# Nanobody variants against a HicB family antitoxin

The target is a type II toxin-antitoxin system HicB family antitoxin from Betaproteobacteria.

Target sequence: MVTFMAFVRRQADGSCTVEFPDLPGCVAVAAHPEHAGALAGDELARYLAALTQFGEPIPKPSSNAQLAHDPRRGNAELVAFGIDPRLLGLAHALTYHTL

Starting nanobody, numbered sequentially along the chain: QVQLQESGGGLVQAGGSLRLSCAASGNTSSFAGMGWYRQAPGKEREFVAAIISPDYTLYADSVKGRFTISRDNAKNTVYLQMNSLKPEDTAVYYCASDLNRYWGQGTQVTVSS

The predicted pose of the binder on its target:
């Protein structure tokens, strides 16, 4: 299990943004905050699968402590998202090289 | 299943520009990564460009600085802006998705000297 921290922000229009500081451009926007977790989890999974597809490295996740004081956080809430990179790698291998 | 349709190919003089589009439809969970490949007659298909996110793009060395890949998520469409085209860029251009499992039928780009 690998855990990526995300910055979660509520916008003035009521929407919610989830941004993963360790993954450039990995962002989900939910029109309704109750959907933010699922949409961000899906985008995280998509992003990591794409890194694997093109042979790009998966960055080491920053710790909660590192991000708690990161200037990019501002007023964002820190939320942890867990993912099993073996299942992502196996799923990609299985789409091309079925067991 | 994912369906990919390329458009925007054509004949252009060296130094010119073209913008290719790849419209994707079907099961969006298979849109892990989208990219462009090309194949010239008698040659193997080669990687051109890929987009992981708006802030994470990849290019073959032969096109870096001349081609720009982008994506419009609202339209499920990926674009390849090709500037400063050379005769060596002549090929059928294919878009691909889902670990290169799904491919479009291709669009011909011909660059004349």
């Amino acid at each position: 299990m690998v855990t990526f921290m995300a910055f979660v922000r509520r916008q003035a229009d009521g929407s919610c943004t989830v941004e993963f500081p360790d993954l450039p451009g990995c962002v989900a926007v939910a029109a309704h905050p109750e959907h933010a977790g699922a949409l961000a989890g899906d985008e995280l999974a998509r992003y990591l699968a794409a890194l694997t597809q093109f042979g790009e490295p998966i960055p080491k996740p920053s710790s909660n402590a590192q991000l708690a004081h990161d200037p990019r956080r501002g007023n964002a809430e820190l939320v942890a998202f867990g993912i099993d990179p073996r299942l992502l790698g196996l799923a990609h291998a299985l789409t091309y090289h079925t067991l | 299943q994912v369906q990919l349709q390329e458009s925007g190919g054509g004949l252009v003089q060296a130094g010119g520009s073209l913008r290719l589009s790849c419209a994707a439809s079907g099961n969006t969970s298979s849109f892990a990564g989208m990219g462009w490949y090309r194949q010239a007659p008698g040659k193997e298909r080669e990687f051109v460009a890929a987009i992981i996110s708006p802030d994470y793009t990849l290019y073959a060395d032969s096109v870096k600085g001349r081609f720009t890949i982008s994506r419009d998520n609202a339209k499920n469409t990926v674009y390849l802006q090709m500037n400063s085209l050379k005769p060596e860029d002549t090929a059928v251009y294919y878009c691909a998705s889902d670990l290169n499992r799904y491919w479009g039928q291709g669009t011909q780009v011909t660059v004349s000297s």

All structures and binding outcomes here come from computed models of the complex, not from measurements.

1. A32Q replaces Ala32 in the binder's CDR1, which grazes target Arg46, Ala49, Ala50 and Gln53. The predicted effect on binding is about neutral. Gln32 finds no lasting partner, so its longer polar side chain seems to add nothing. The starting sequence remains the working design.

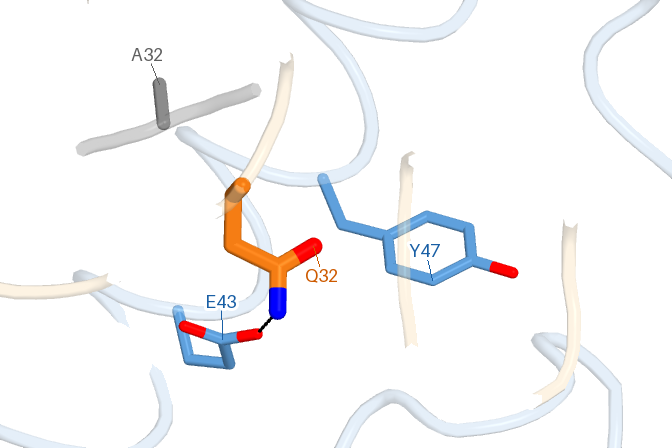
A32Q with the old binder laid onto the new pose, showing the old side chain in gray, the new one in orange, and target Glu43 and Tyr47 in blue. The close-ups each come from a single predicted structure, whose polar contacts are dashed; a bond that most other predictions lack is treated as absent in the text.

2. D98S removes the charge of CDR3 Asp98, which lightly touches target Gln53. Following this replacement, the modelled complex shows impaired binding. Ser98 rests against target Ala50, binder Tyr37 meets target Phe54, and the backbones of binder Ser97 and Ser98 hydrogen-bond to target Gln53. These gains apparently fail to offset the losses: the backbone bonds from binder Gly33 to target Gln53 and from binder Ile52 to target Arg46, and the contact of binder Leu58 with target Phe54.

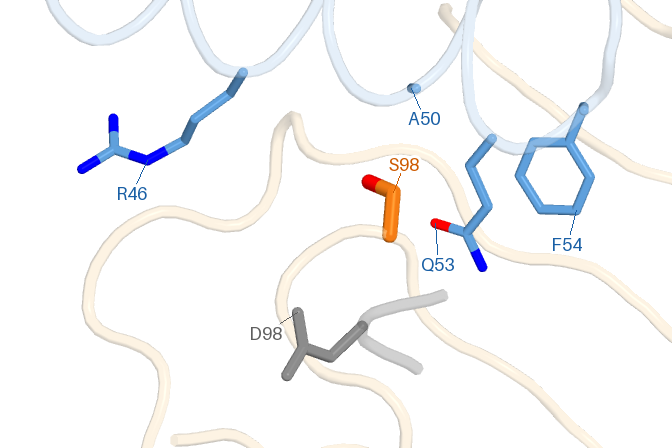
D98S with target Arg46, Ala50, Gln53 and Phe54.

3. S53T adds a methyl group to CDR2 Ser53, which hydrogen-bonds to the backbone of target Pro24 and lies against target Gly25 and Tyr47. Predicted recognition of the target is poorer than in the working design. Thr53 keeps the packing but not the hydrogen bond, and the binder shifts, pulling its Asp55 off target Pro24 and Gly25 and breaking its Ile52 backbone bond to target Arg46. The site is probably too tight for a branched side chain.

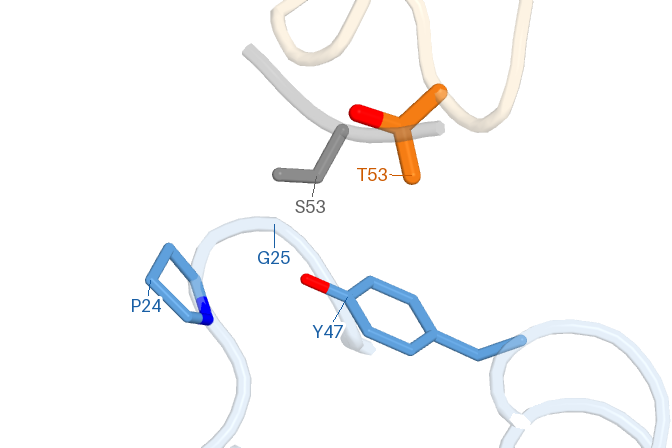
S53T with target Pro24, Gly25 and Tyr47.

4. S53R puts a long, positive side chain where the same serine meets target Pro24, Gly25 and Tyr47. With it in place, the binder is predicted to fall far short of the working design. No reliable binding pose emerges, so new contacts cannot be assigned. Arginine likely needs more room than this spot offers.

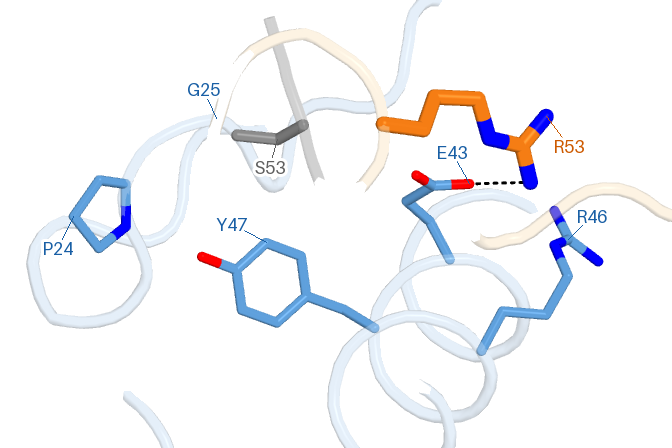
S53R with target Pro24, Gly25, Glu43, Arg46 and Tyr47.

5. G33A/S53F enlarges both CDR1 Gly33, whose backbone bonds to target Gln53, and binder Ser53, beside target Pro24, Gly25 and Tyr47. According to the structural model, the pair greatly decreases binding. The binder's placement becomes uncertain. Crowding by the phenyl ring would fit the earlier replacements of Ser53, although Ala33 may contribute.

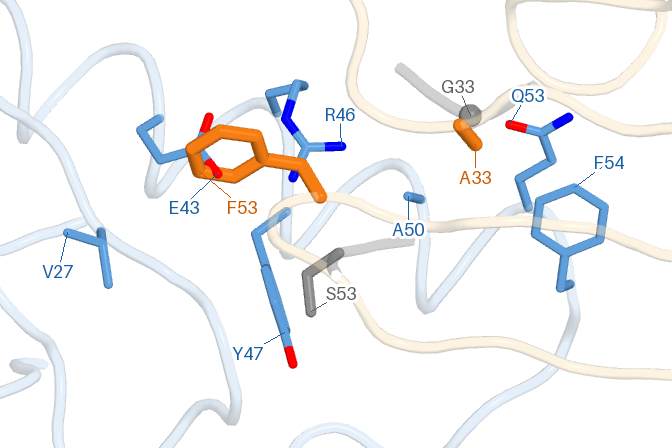
G33A/S53F laid onto the earlier design's pose, with target Val27, Arg46, Tyr47, Gln53 and Phe54.

6. I52P alters CDR2 Ile52, which nestles against target Tyr47, Ala50 and Leu51 while its backbone bonds to target Arg46. Here, predicted binding gets much worse, and the complex has no dependable geometry. Proline offers less hydrophobic reach, lacks a backbone NH and restricts the loop, any of which could spoil the fit against the target helix.

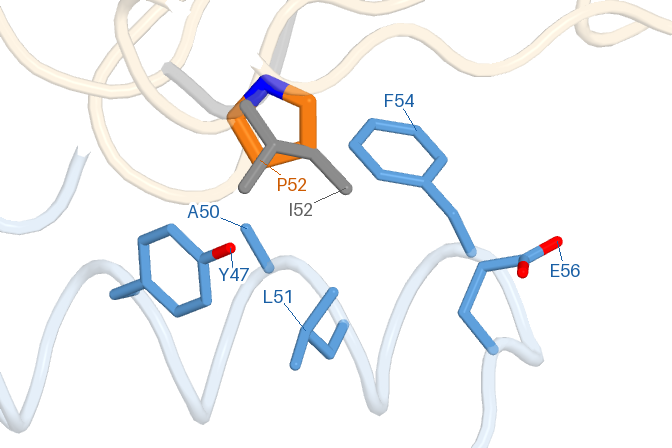
I52P with target Tyr47, Ala50, Leu51, Phe54 and Glu56.

7. A32P/L99D changes binder Ala32, loosely adjacent to the target helix from Arg46 to Gln53, and CDR3 Leu99, which leans on target Gln53 and His92. The computed effect on binding is strongly unfavorable. The model cannot place the binder with confidence. Proline may distort CDR1, or aspartate may be costly to shield from water, and the two effects cannot be separated.

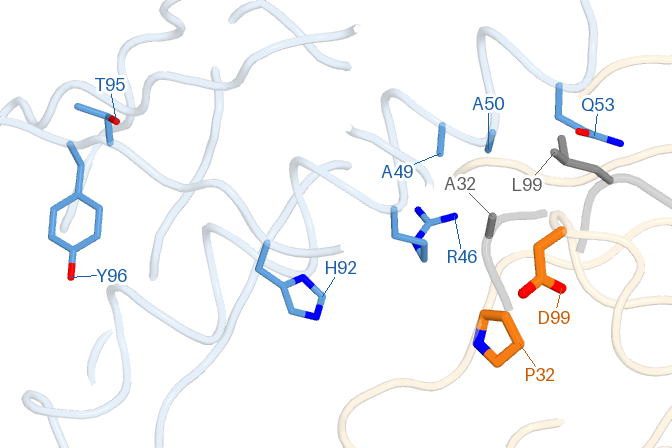
A32P/L99D with target Arg46, Ala49, Ala50, Gln53 and His92.

8. G33S gives a small polar side chain to binder Gly33, whose backbone bonds to target Gln53. Following the replacement, the modelled complex shows essentially unchanged binding. Ser33 only brushes target Ala50, Gln53 and Phe54, and binder Arg71 no longer sits close to the like-charged target Arg46. Less repulsion may balance the lost hydrogen bond, or neither may matter much. The replacement is not kept.

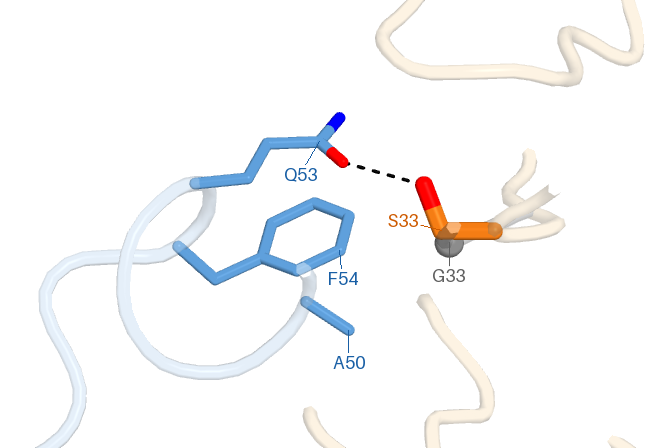
G33S with target Ala50, Gln53 and Phe54.

9. S53Q exchanges the binder hydroxyl that bonds to the backbone of target Pro24 for an amide on a longer arm. In this variant, predicted recognition is far poorer than in the working design, and no trustworthy pose is found. Glutamine can also donate a hydrogen bond, which suggests that polarity is not enough without serine's small size.

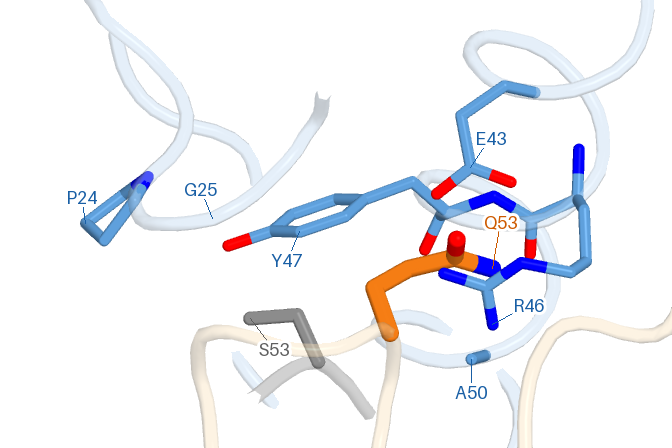
S53Q laid onto the earlier design's pose, with target Pro24, Gly25, Arg46 and Tyr47.

10. G33A/A50Q alters binder Gly33, the backbone partner of target Gln53, and CDR2 Ala50, which sits against target Phe54. With both in place, the binder is expected to underperform the working design by a wide margin. Its position on the target is unresolved. Glutamine may crowd the target's aromatic ring, but G33A is not tested alone and could share responsibility.

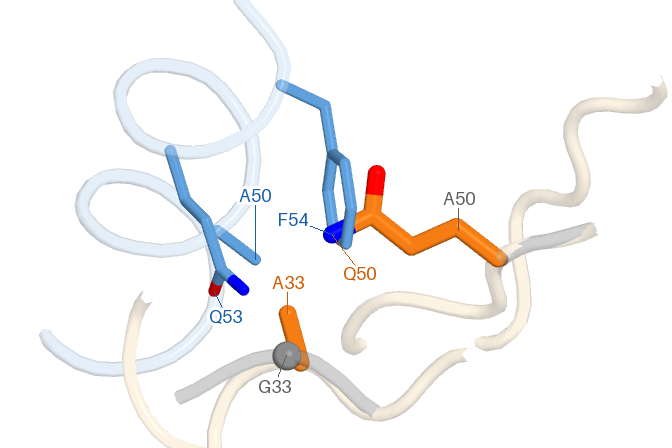
G33A/A50Q laid onto the earlier design's pose, with target Ala50, Gln53 and Phe54.

11. S53T/L99N changes binder Ser53, bonded to target Pro24, and binder Leu99, in contact with target Gln53 and His92. In the structural model, the combination decreases binding. Asn99 touches target Gln53 and makes a backbone bond to it, while Thr53 again lacks serine's hydrogen bond. The binder shifts: its Tyr56 gains target Tyr47, its Asp55 leaves target Pro24, and its Gly33 and Ile52 lose their backbone bonds. The resemblance to variant 3 suggests that S53T could account for the decline.

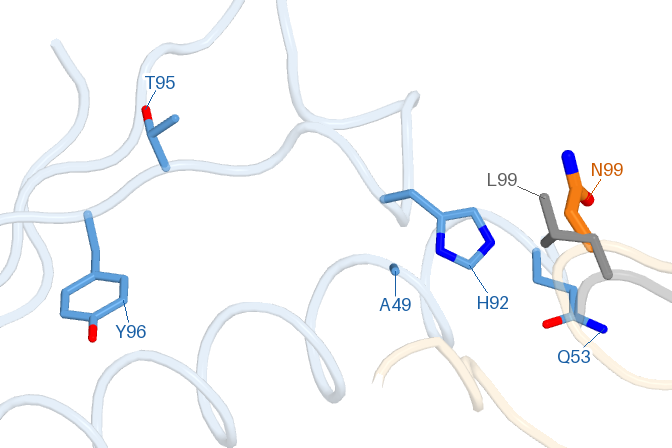
L99N with target Ala49, Gln53, His92, Thr95 and Tyr96.

12. N100Y places an aromatic ring at CDR3 Asn100, which has only a glancing contact with target Gln53. Predicted binding stays about where it was. Tyr100 makes no persistent contact, so the added surface presumably goes unused, and the working design is unchanged.

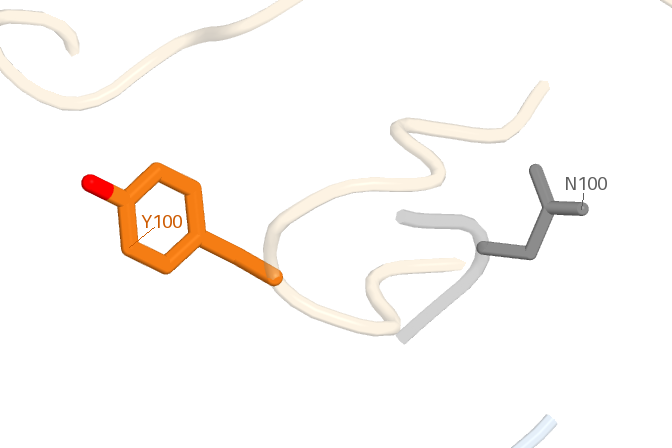
N100Y with the old binder laid onto the new pose and no target residue near enough to draw.

13. L99Q puts an amide at binder Leu99, which lies against target Gln53 and His92. The predicted effect on binding is favorable, and this variant becomes the working design. Gln99 still packs against target Gln53 and adds a backbone hydrogen bond to it. A neutral polar residue plausibly suits this polar patch better than leucine. Binder Arg71 also moves away from target Arg46, though the same relief brings no net gain in variant 8.

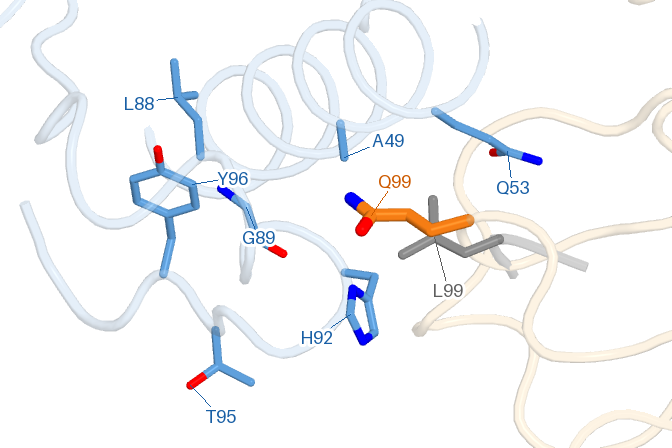
L99Q with target Ala49, Gln53, Leu88, Gly89 and His92.

14. F31N/G35W changes two CDR1 residues with marginal contacts, Phe31 near target Arg46 and Gly35 near target Phe54. Following these replacements, the modelled complex shows severely impaired binding and no well-defined arrangement. Tryptophan may not fit in a space left by glycine, and removing Phe31 may unsettle the loop, but neither effect is isolated.

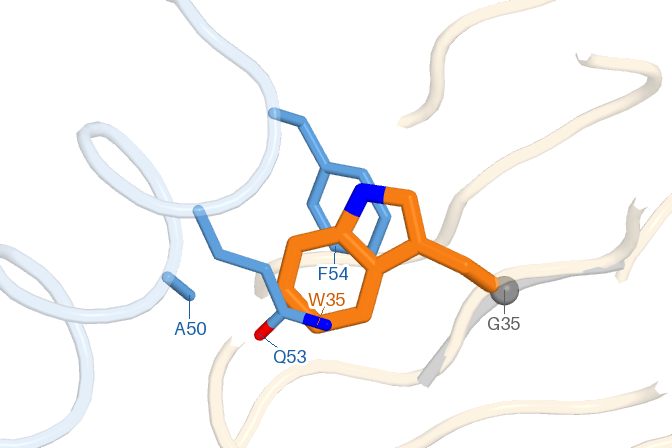
G35W laid onto the earlier design's pose, with target Ala50, Gln53 and Phe54.

15. Y56R replaces CDR2 Tyr56, which lies against target Leu51 and Glu56 and hydrogen-bonds to the latter. Predicted recognition is much poorer than in the working design. Although arginine could in principle pair with the glutamate, no credible pose results. The ring's shape and its packing against the leucine probably matter more than a complementary charge.

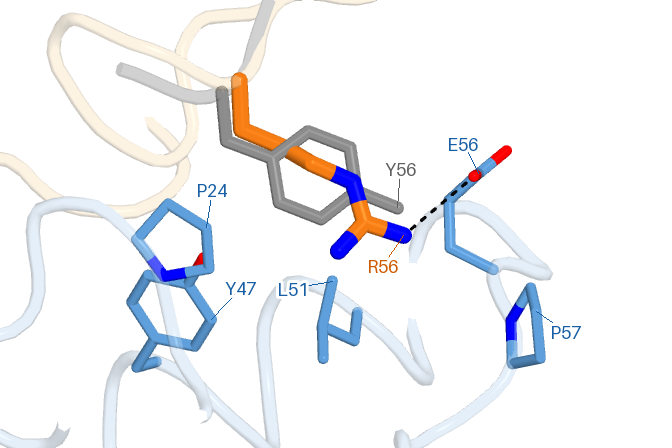
Y56R with target Pro24, Tyr47, Leu51, Glu56 and Pro57.

16. I52S/D55W shrinks binder Ile52, which covers target Tyr47, Ala50 and Leu51, and enlarges CDR2 Asp55, which rests on target Pro24 and Gly25. With this pair in place, the binder is predicted to trail the working design badly. Its contacts cannot be read reliably. Loss of isoleucine's hydrophobic packing would agree with variant 6, though the bulky tryptophan may also interfere.

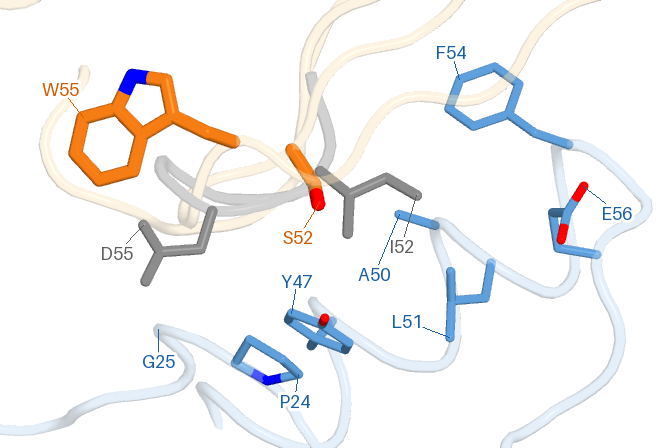
I52S/D55W with target Pro24, Gly25, Tyr47, Ala50 and Leu51.

17. S53D introduces a negative charge at binder Ser53, next to target Pro24, Gly25 and Tyr47. According to the model, it sharply decreases binding and leaves the pose in doubt. Aspartate is short, but its carboxylate cannot donate a hydrogen bond to the carbonyl of target Pro24 and would likely be repelled by it.

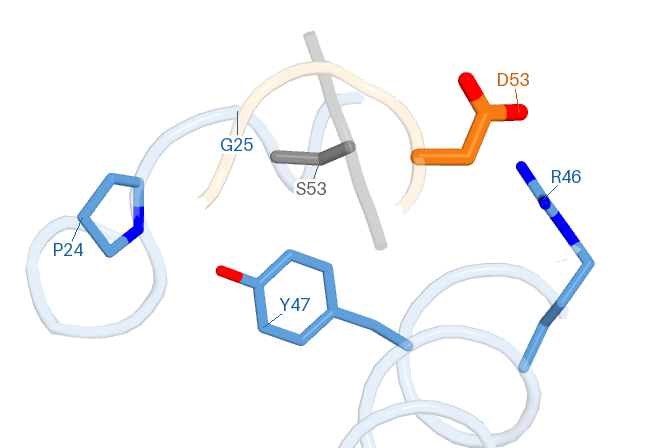
S53D with target Pro24, Gly25, Arg46 and Tyr47.

18. S29F puts a large hydrophobic side chain at CDR1 Ser29, which has no stable contact with the target. Predicted binding gets better, and S29F joins L99Q in the working design. Phe29 does not engage the target either, but binder Ser30 and Ala32 now pack against target Arg46, with Ser30 also hydrogen-bonding to it. Backbone bonds from binder Ala32 and Ile52 to target Arg46 disappear, as does that from binder Gln99 to target Gln53. The effect may be indirect, through the shape of CDR1, but the contacts do not clearly explain it.

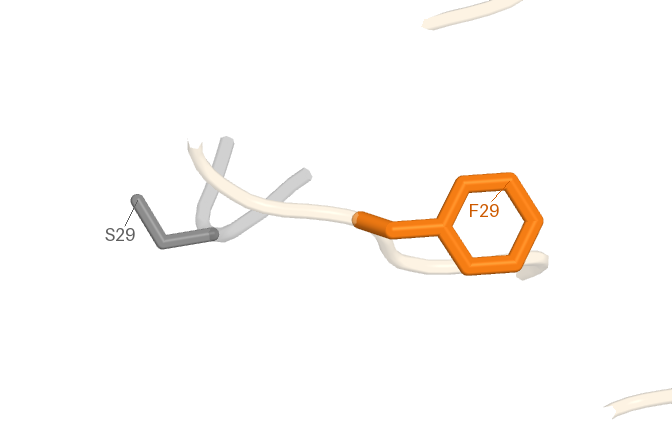
S29F with the old binder laid onto the new pose and no target residue within drawing range.

19. D55L/L58V changes two CDR2 residues, Asp55 on target Pro24 and Gly25, and Leu58 on target Phe54 and Glu56. The computed effect on binding is favorable, and both replacements are kept. Leu55 meets the same partners as the aspartate, Val58 retains only target Glu56, and binder Ser30 loses its hydrogen bond to target Arg46. Leucine plausibly suits the uncharged proline-glycine loop better than a carboxylate does, but the gain can only be assigned to the pair.

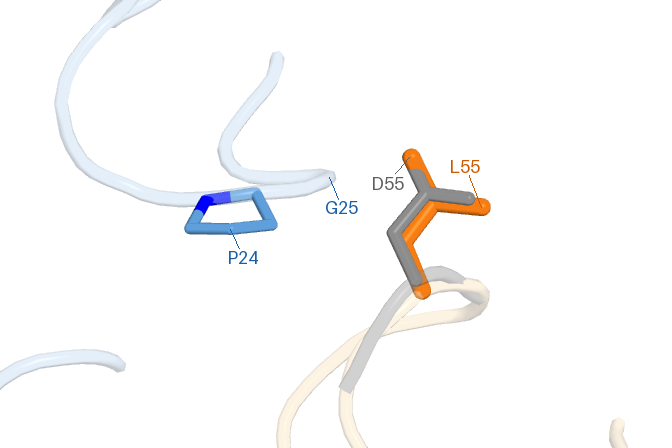
D55L with target Pro24 and Gly25.

The best design overall is S29F/D55L/L58V/L99Q. It is predicted to bind far better than the starting nanobody, and its interface is modelled with confidence.

Final sequence: QVQLQESGGGLVQAGGSLRLSCAASGNTFSFAGMGWYRQAPGKEREFVAAIISPLYTVYADSVKGRFTISRDNAKNTVYLQMNSLKPEDTAVYYCASDQNRYWGQGTQVTVSS

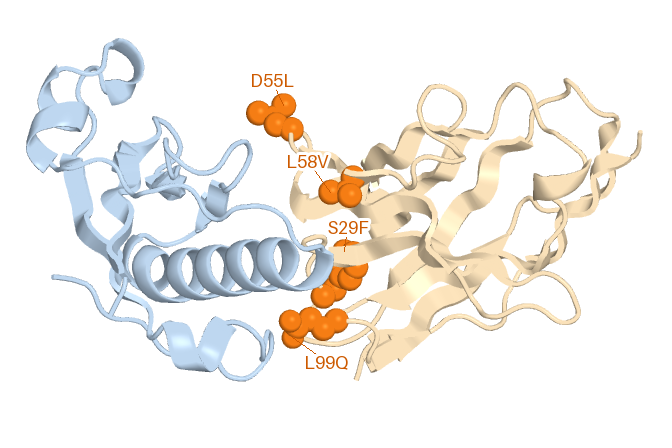
The whole final complex, with the target in pale blue, the binder in pale orange and the side chains that differ from the start as orange spheres.

The predictions favor a binder whose CDR2 carries the interface. Position 52 is best served by a hydrophobic side chain, here isoleucine, against target Tyr47, Ala50 and Leu51. Position 53 calls for serine, small enough to fit and able to bond to the backbone of target Pro24, and position 56 for tyrosine, spanning target Leu51 and Glu56. Binder Ala50 and framework Phe47 supply nonpolar cover for target Phe54, and binder Leu55 and Val58 are favored as a pair.

In CDR3, the models prefer neutral, polar glutamine at position 99. In the final complex it contacts target Gln53, Gly89 and Ala91 and bonds to the backbones of that glycine and alanine, while binder Asn100 bonds to target Gln53. In CDR1, Ser30 and Ala32 lie against target Arg46, and phenylalanine at position 29 appears to help indirectly.

The predictions argue against larger or charged residues at binder position 53, even threonine, and against proline at 52, arginine at 56 and serine at 98. Added bulk at 35 or 50, serine at 52, proline at 32 and aspartate at 99 also look risky, although each is seen only alongside another replacement.